# Sequence changes in a minibinder against L-ectoine synthase

The target is L-ectoine synthase, the enzyme that closes the ring of the protective solute ectoine. The site examined is a stretch of β-strands and adjoining loops, where acidic side chains lie among nonpolar and basic ones. The binder is a helical protein of 65 residues.

Target sequence: MEIRSIKDITETEREVKGVGFTSFRVLLERDAMGFGLHKTVIPKGGPYRWHYENHLEACYCIKGSGIITELETGREHLIEVDTTYILNDHDDHTFEALEDVVLISVFNPPVIGKEVHNENGSYEI

Starting binder: QQSAENLTGAEIYRRMTPRERRKRRIANLRPFYAAAHRNGMYSDEAYRQAEAALDADEQELQQQQ

Here is the predicted structure of the unmutated complex.
């Protein structure tokens, strides 16, 4: 049994800053749980494109609200507290934070811990 | 200014009509495609096609009025 808080991982290699977000990577591939678990903090802003071609994602909103846009269809979805968006087909999308947003993000397979910009070409719009 | 100006972004979005949301989406996607093209993510042809799709969508909105 292990216990890991955000305070334990702040300012370590498990705290990673991307374009428009900070990821607190509570579970990585090396933790051998079979999935990744992150707290993702997104200050008001965007839209941003975040595309992880090698992972399926589910992101549960615990604070704030945002708009996710499916790039293939142009469909928009309002994401609020207690809403989960599910990227079960490596979906290309944008996300705009309408206020500061916090997500609990689940990755399958887990991230290795070095994939910030090199895997997906994340960038601000 | 403690009433309407205190609306969250979600409350503002929910008050938009479907037409207003569609216009907002088109306005957001134009700079996105331009930046993606400048950064080499889209070819010249893919960018032209994306811009043409937005133009058609915008014309359709105007015709529905």
């Amino acid at each position: 049994m292990e216990i890991r808080s955000i305070k334990d991982i702040t300012e370590t290699e498990r705290e990673v800053k991307g374009v428009g977000f900070t990821s607190f990577r509570v579970l990585l591939e090396r933790d051998a749980m079979g999935f990744g678990l992150h707290k993702t903090v997104i200050p008001k802003g965007g839209p941003y494109r975040w595309h992880y071609e090698n992972h399926l994602e589910a992101c549960y909103c615990i604070k704030g609200s945002g708009i996710i846009t499916e790039l293939e269809t142009g469909r928009e979805h309002l994401i609020e507290v207690d809403t989960t968006y599910i990227l079960n087909d490596h979906d290309d999308h944008t996300f705009e934070a309408l206020e500061d947003v916090v997500l609990i993000s689940v990755f399958n397979p887990p991230v290795i811990g070095k994939e910030v910009h090199n895997e997906n070409g994340s960038y601000e719009i | 200014q403690q009433s309407a100006e205190n609306l969250t972004g979600a409350e503002i979005y929910r008050r938009m009509t479907p037409r207003e949301r569609r216009k907002r989406r088109i306005a957001n996607l134009r700079p996105f495609y331009a930046a993606a093209h400048r950064n080499g993510m889209y070819s010249d042809e893919a960018y032209r096609q994306a811009e043409a799709a937005l133009d058609a969508d915008e014309q359709e909105l105007q015709q529905q009025q």

All structures are computed, and each outcome is inferred from how favorably the modelled interface is rated, not from measurement. Every mutant is built on the best design so far and compared with it. Mutations always refer to the binder. The starting design has no reliable placement on the target, so its residues have no assignable contacts.

## Mutant 1: G9→F, R25→K, N39→V

An aromatic ring replaces G9 in helix 1, while helix 2 exchanges one basic residue for another and an amide for valine. Together these mutations are predicted to weaken binding. The binder's placement stays uncertain, and the starting design is kept.

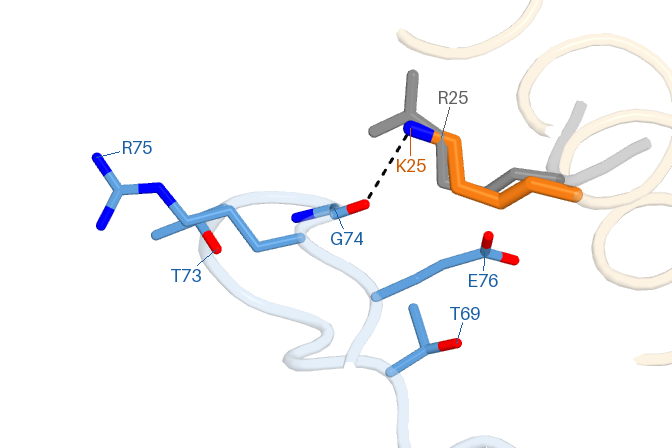
R25→K with target T69, G74 and E76, showing the old side chain in gray, the new one in orange and target residues in blue. These views use one predicted model apiece and draw its polar contacts as dashes; the discussion ignores those that don't recur across predictions.

## Mutant 2: R24→H

Histidine, shorter and mostly uncharged, replaces R24 in helix 2. The mutant comes out behind in the prediction, with no dependable contacts to explain why.

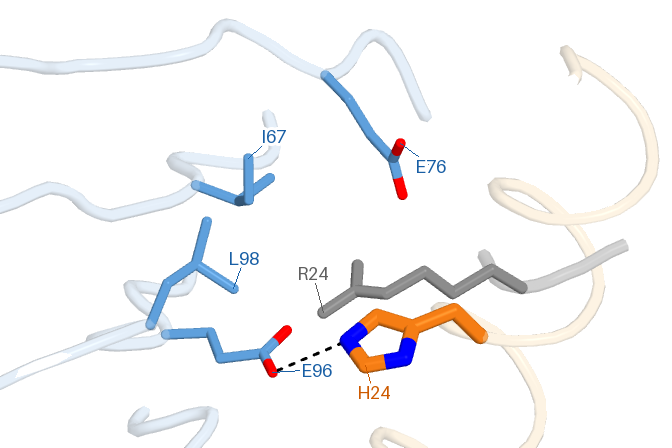
R24→H with target I67, E76, E96 and L98.

## Mutant 3: R24→L, R25→K, F32→T

Helix 2 loses a positive charge at 24 and an aromatic ring at 32, while position 25 stays basic. The predicted effect is negative, and no binding mode is established.

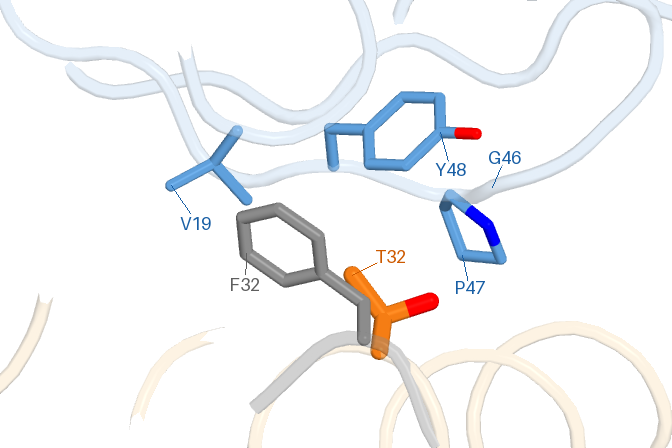
F32→T with target P47 and Y48, the old binder overlaid on the new pose.

## Mutant 4: G9→S

Serine adds a small hydroxyl-bearing side chain in helix 1. This is expected to give a weaker binder. The model remains too uncertain to suggest a cause.

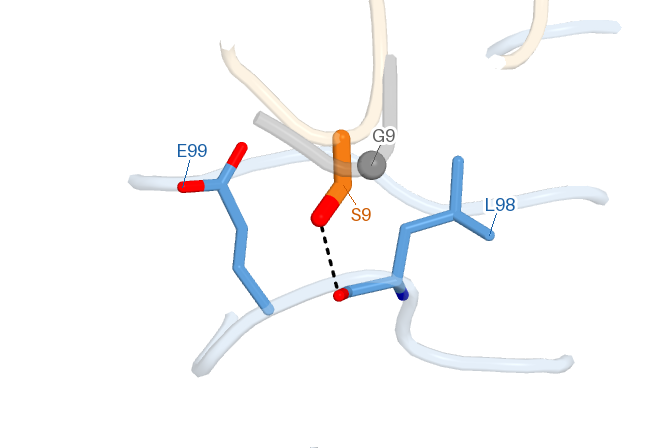
G9→S with target L98 and E99.

## Mutant 5: G9→K, Y13→F, A36→V

Helix 1 gains a positive charge and loses the tyrosine hydroxyl, and position 36 in helix 2 becomes β-branched. The combination is predicted to impair binding, again without a settled position on the target.

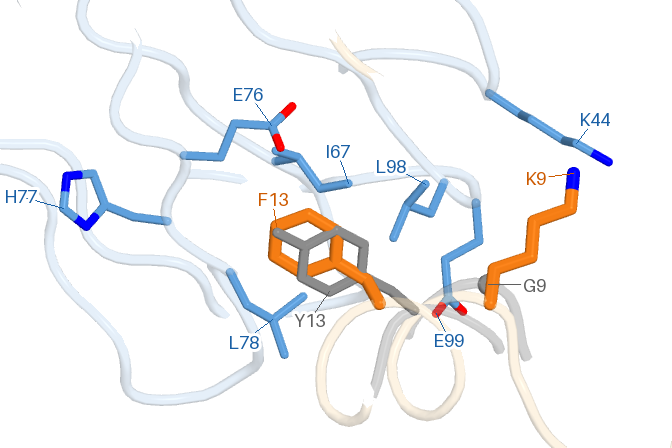
Y13→F and G9→K with target I67, E76, L78, L98 and E99.

## Mutant 6: A10→M, R14→S, M41→V

In helix 1, position 10 grows and position 14 loses its charge, while loop residue 41 becomes shorter. The prediction puts this mutant behind the starting design and leaves its interface unresolved.

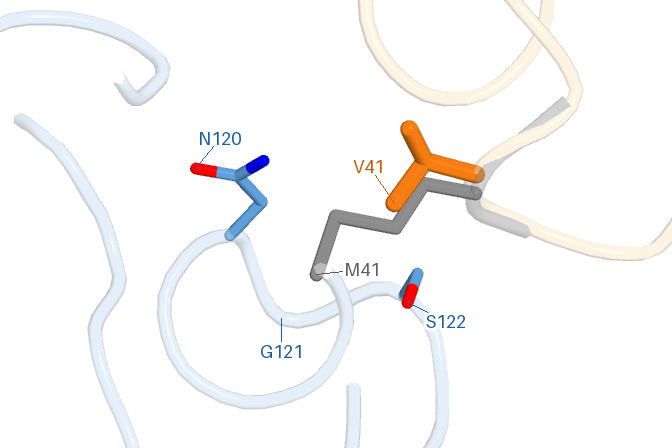
M41→V with target N120, G121 and S122, the old binder overlaid on the new pose.

## Mutant 7: Y13→I, R14→W, N39→V

Three polar or charged side chains in helices 1 and 2 become largely nonpolar. Binding is predicted to weaken, and the added hydrophobic surface yields no clear docking arrangement.

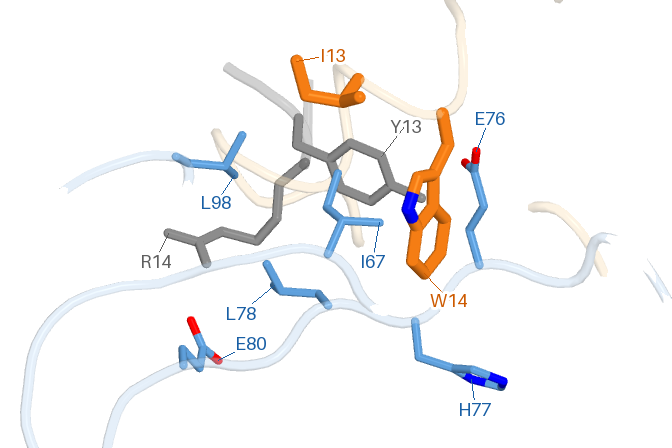
Y13→I and R14→W with target I67, E76, L78 and E80.

## Mutant 8: T8→V, Y13→H, R25→W

Loop residue 8 loses its hydroxyl, Y13 in helix 1 takes a smaller ring, and R25 in helix 2 becomes a bulky aromatic. A weaker binder is expected, and its orientation is doubtful.

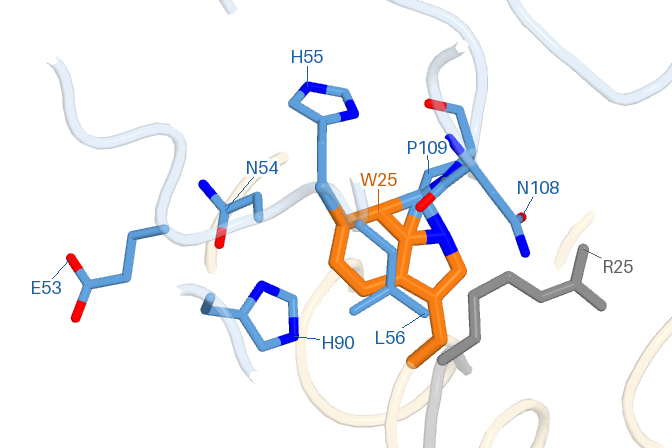
R25→W with target N54, H55, L56 and P109, the old binder overlaid on the new pose.

## Mutant 9: Y13→N

A short amide replaces the tyrosine in helix 1. The predicted effect is negative, with no trustworthy contacts to interpret. The starting design remains the best design so far.

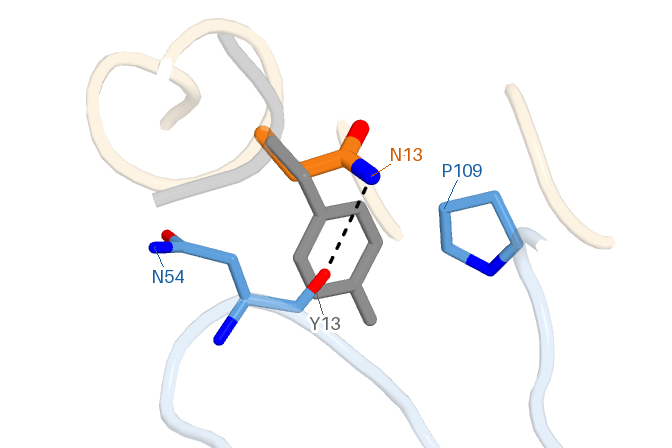
Y13→N with target N54 and P109, the old binder overlaid on the new pose.

## Mutant 10: M41→E

Loop residue M41, which has no assignable partner, becomes acidic. This mutation is predicted to strengthen binding and is carried forward. The binder now adopts a defined pose, in which E41 forms a salt bridge with target R49 and rests against target N120. The charge pair probably helps fix the binder's position, something neither methionine nor valine can offer.

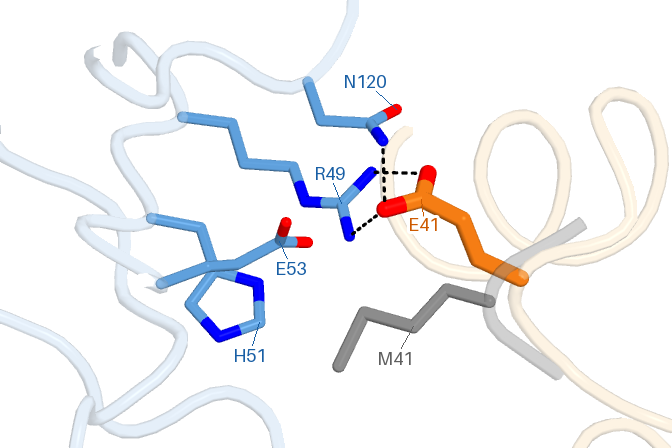
M41→E with target R49, H51, E53 and N120, the old binder overlaid on the new pose.

## Mutant 11: R21→K, R25→M, A53→K

In helix 2, R21 only grazes target E76, while R25 lies against E76 and hydrogen-bonds to the backbone of target G74. A53 in helix 3 has no persistent contact. The triple mutant comes out ahead in the prediction and becomes the best design so far.

K21 still just brushes E76, and K53 has no steady partner. M25 gives up the hydrogen bond but lies against both G74 and E76. Elsewhere, binder F32 gains contact with target L71, and binder E41 comes close to the like-charged target D92. Added nonpolar contact may outweigh the lost bond, though no single mutation can be credited.

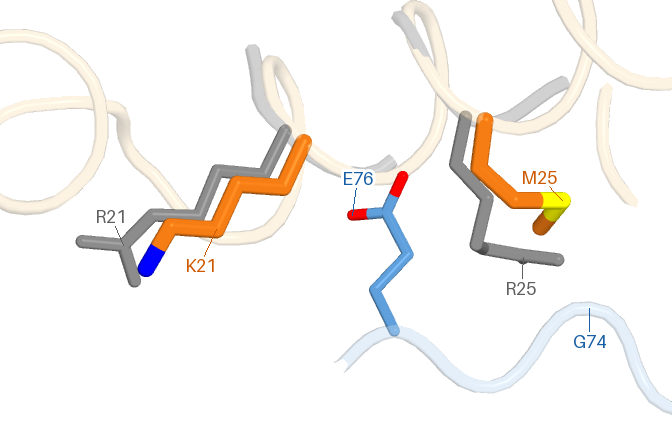
R25→M and R21→K with target G74 and E76.

## Mutant 12: G9→P, D57→W

G9 in helix 1 makes a backbone hydrogen bond to target E99, and D57 in helix 3 has no lasting contact. The double mutant is expected to be a much stronger binder, and both mutations are retained.

P9 sits against target L98 and E99, and W57 covers the target loop segment E72, T73 and G74. Contacts also shift between these two positions. Binder Y13 meets E76, R22 hydrogen-bonds to the T73 backbone, and M25 reaches T69. Binder R24 loses its salt bridge with E76, F32 leaves L71, and Y33 loses a hydrogen bond to the L71 backbone.

Proline may stiffen the start of helix 1, while tryptophan supplies a broad contact surface and removes a negative charge near E72. Their separate contributions are unknown.

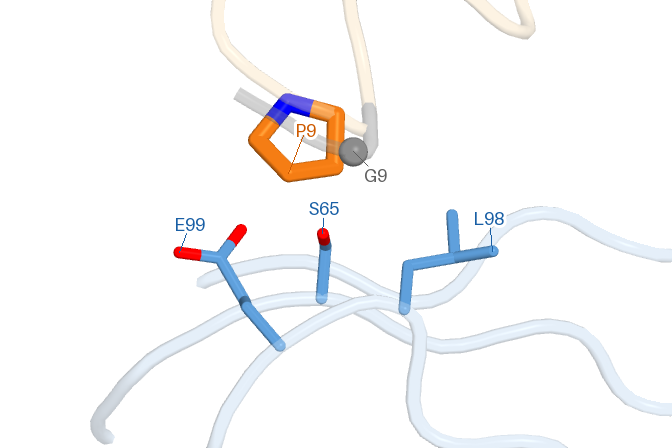
G9→P with target S65, L98 and E99.

## Mutant 13: Y13→F, R24→Q, F32→I

Y13 in helix 1 lies across target I67, E76 and L78 and hydrogen-bonds to E76. In helix 2, R24 forms a salt bridge with target E96, and F32 contacts target P47, R49 and T94. These mutations are predicted to impair binding greatly and are discarded.

F13 keeps the same neighbors without the hydrogen bond, Q24 has no stable partner, and I32 no longer reaches P47. The binder-to-target contacts R22–T73, M25–T69 and N28–E96 also disappear. A new R14–L78 contact and a regained E41–R49 salt bridge do not compensate. Losing polar bonds to both glutamates is a plausible cause, although the smaller side chain at 32 may contribute.

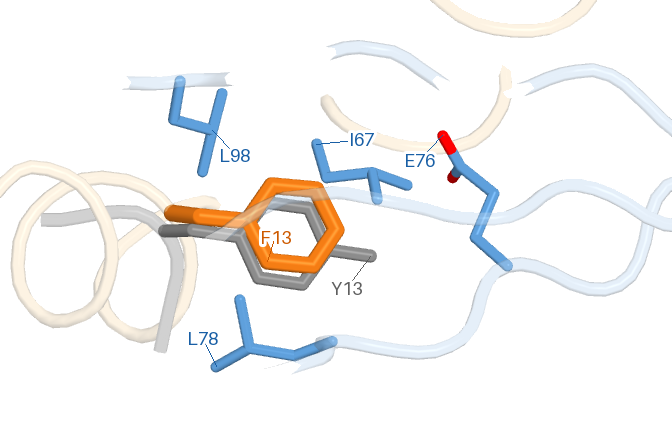
Y13→F with target I67, E76, L78 and L98.

## Mutant 14: P9→R, K53→R

P9 rests on target L98 and E99. In the best design so far, K53 in helix 3 forms a salt bridge with target E72 and hydrogen-bonds to the backbone of L71 and E72. The predicted effect of the two arginines is negative, so neither is kept.

R9 touches L98 and forms a salt bridge with E99, but it also presses against the positively charged target K44. R53 still contacts E72 but makes none of lysine's polar bonds, and binder M25 loses T69. Repulsion at 9, a poorer fit of the wide guanidinium group at 53, or both could account for the result.

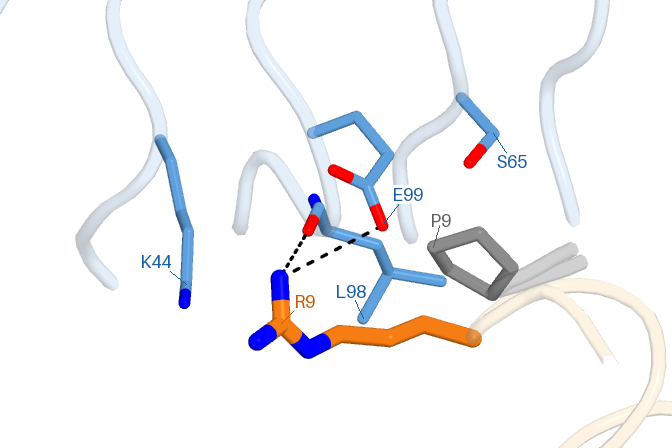
P9→R with target K44, S65, L98 and E99.

## Mutant 15: A35→R

A35 in helix 2 has no regular contact with the target. With arginine here, predicted binding is essentially unchanged, and alanine stays. R35 only skims target P47, which suggests that this position lies at the rim of the interface.

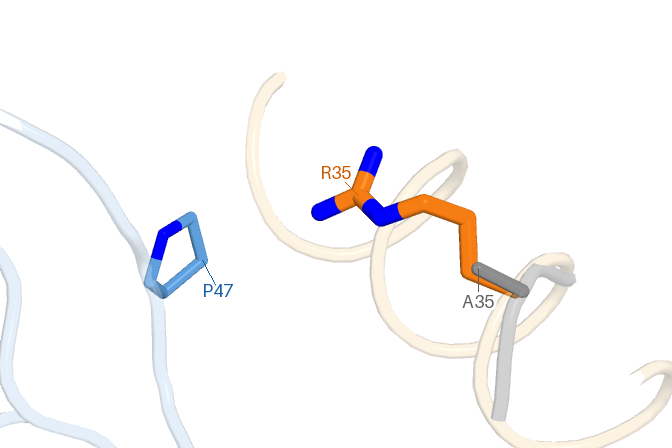
A35→R with target P47.

## Mutant 16: Y13→F, R22→A, N28→G

Each original side chain makes a hydrogen bond to the target: Y13 to E76, R22 to the T73 backbone and N28 to E96. Y13 also covers I67 and L78. The mutant comes out far behind in the prediction and is dropped.

The binder can no longer be placed reliably. Removing three hydrogen bonds probably undermines the pose, and glycine may also destabilize helix 2. Y13→F appears in mutants 5 and 13 too, but never alone, so its own cost is unresolved.

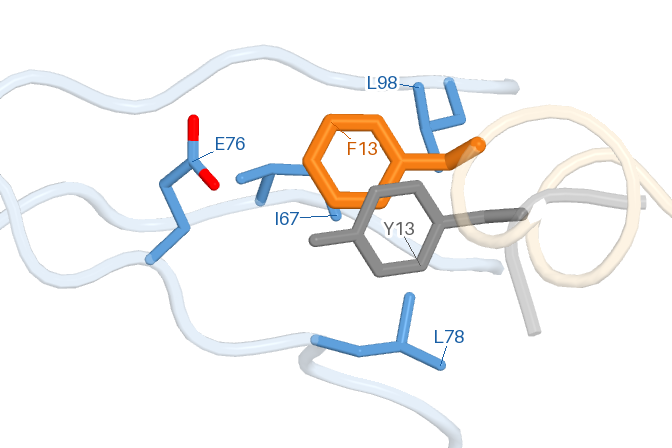
Y13→F with target I67, E76, L78 and L98.

## Mutant 17: N28→T

N28 in helix 2 hydrogen-bonds to target E96. Threonine at this position is predicted to weaken binding and is not adopted.

T28 contacts target P47 instead. Binder R24 gains contact with I67 and a salt bridge with E76, and L29 reaches T69, while the Y13–E76 packing and the R22–T73 and M25–T69 contacts are lost. The shorter, branched side chain apparently cannot hold E96, allowing the interface to slip.

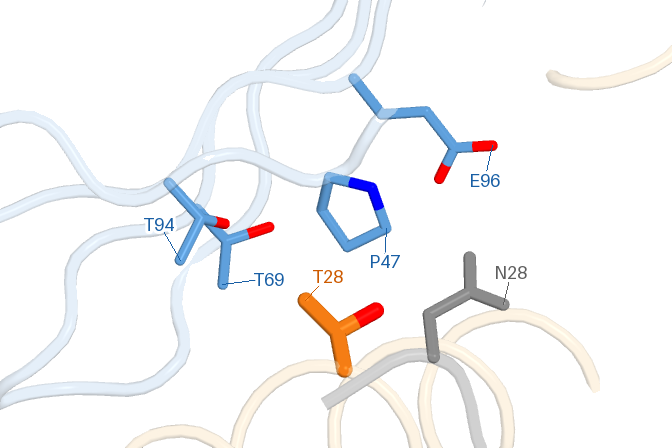
N28→T with target P47, T69, T94 and E96.

## The resulting design

The best design overall is mutant 12, which carries G9→P, R21→K, R25→M, M41→E, A53→K and D57→W. It has a confidently modelled interface and is expected to bind far more strongly than the starting design.

Final binder: QQSAENLTPAEIYRRMTPREKRKRMIANLRPFYAAAHRNGEYSDEAYRQAEAKLDAWEQELQQQQ

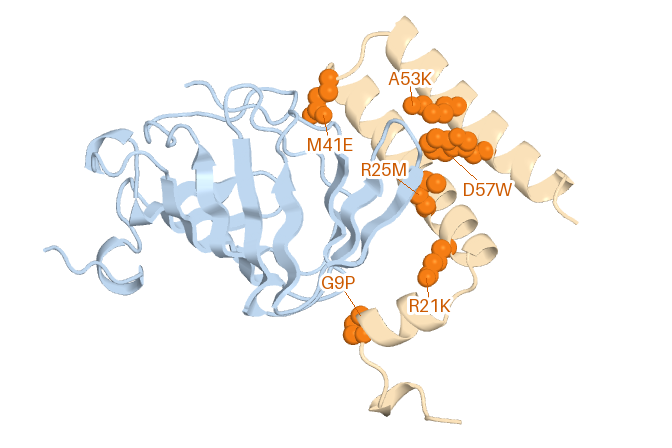
The whole final complex, with the target in pale blue, the binder in pale orange and side chains that differ from the start as orange spheres.

## What the target wants from a binder

The predictions favor nonpolar contact across the target's strands, combined with hydrogen-bond donors and positive charges facing its glutamates. Helix 1 of the binder places compact P9 on L98 and E99, A10 on L78 and E80, and Y13 across I67, E76 and L78. The Y13 hydroxyl bonds to E76, and R14 pairs with E80.

In helix 2, basic R24 and the amide of N28 hold target E96, with N28 supported by a single mutation. R22 bonds to the T73 backbone. Nonpolar M25 covers T69, G74 and E76, L29 meets L71, and aromatic F32 spans P47, R49 and T94. In helix 3, lysine at 53 and a large aromatic at 57 engage the target loop from L71 to G74.

Glutamate is favored at binder position 41, although its initial salt bridge does not persist. In the final model it rests against target E119 and N120, while binder Y42 hydrogen-bonds to R49.

The predictions argue against threonine at 28 and against stripping polar groups from 13, 22, 24 and 28. They also disfavor arginine at 9 and 53 together, where the first approaches target K44 and the second loses lysine's bonds. Apart from N28→T, these cautions rest on combined mutations. Arginine at 35 offers no predicted gain.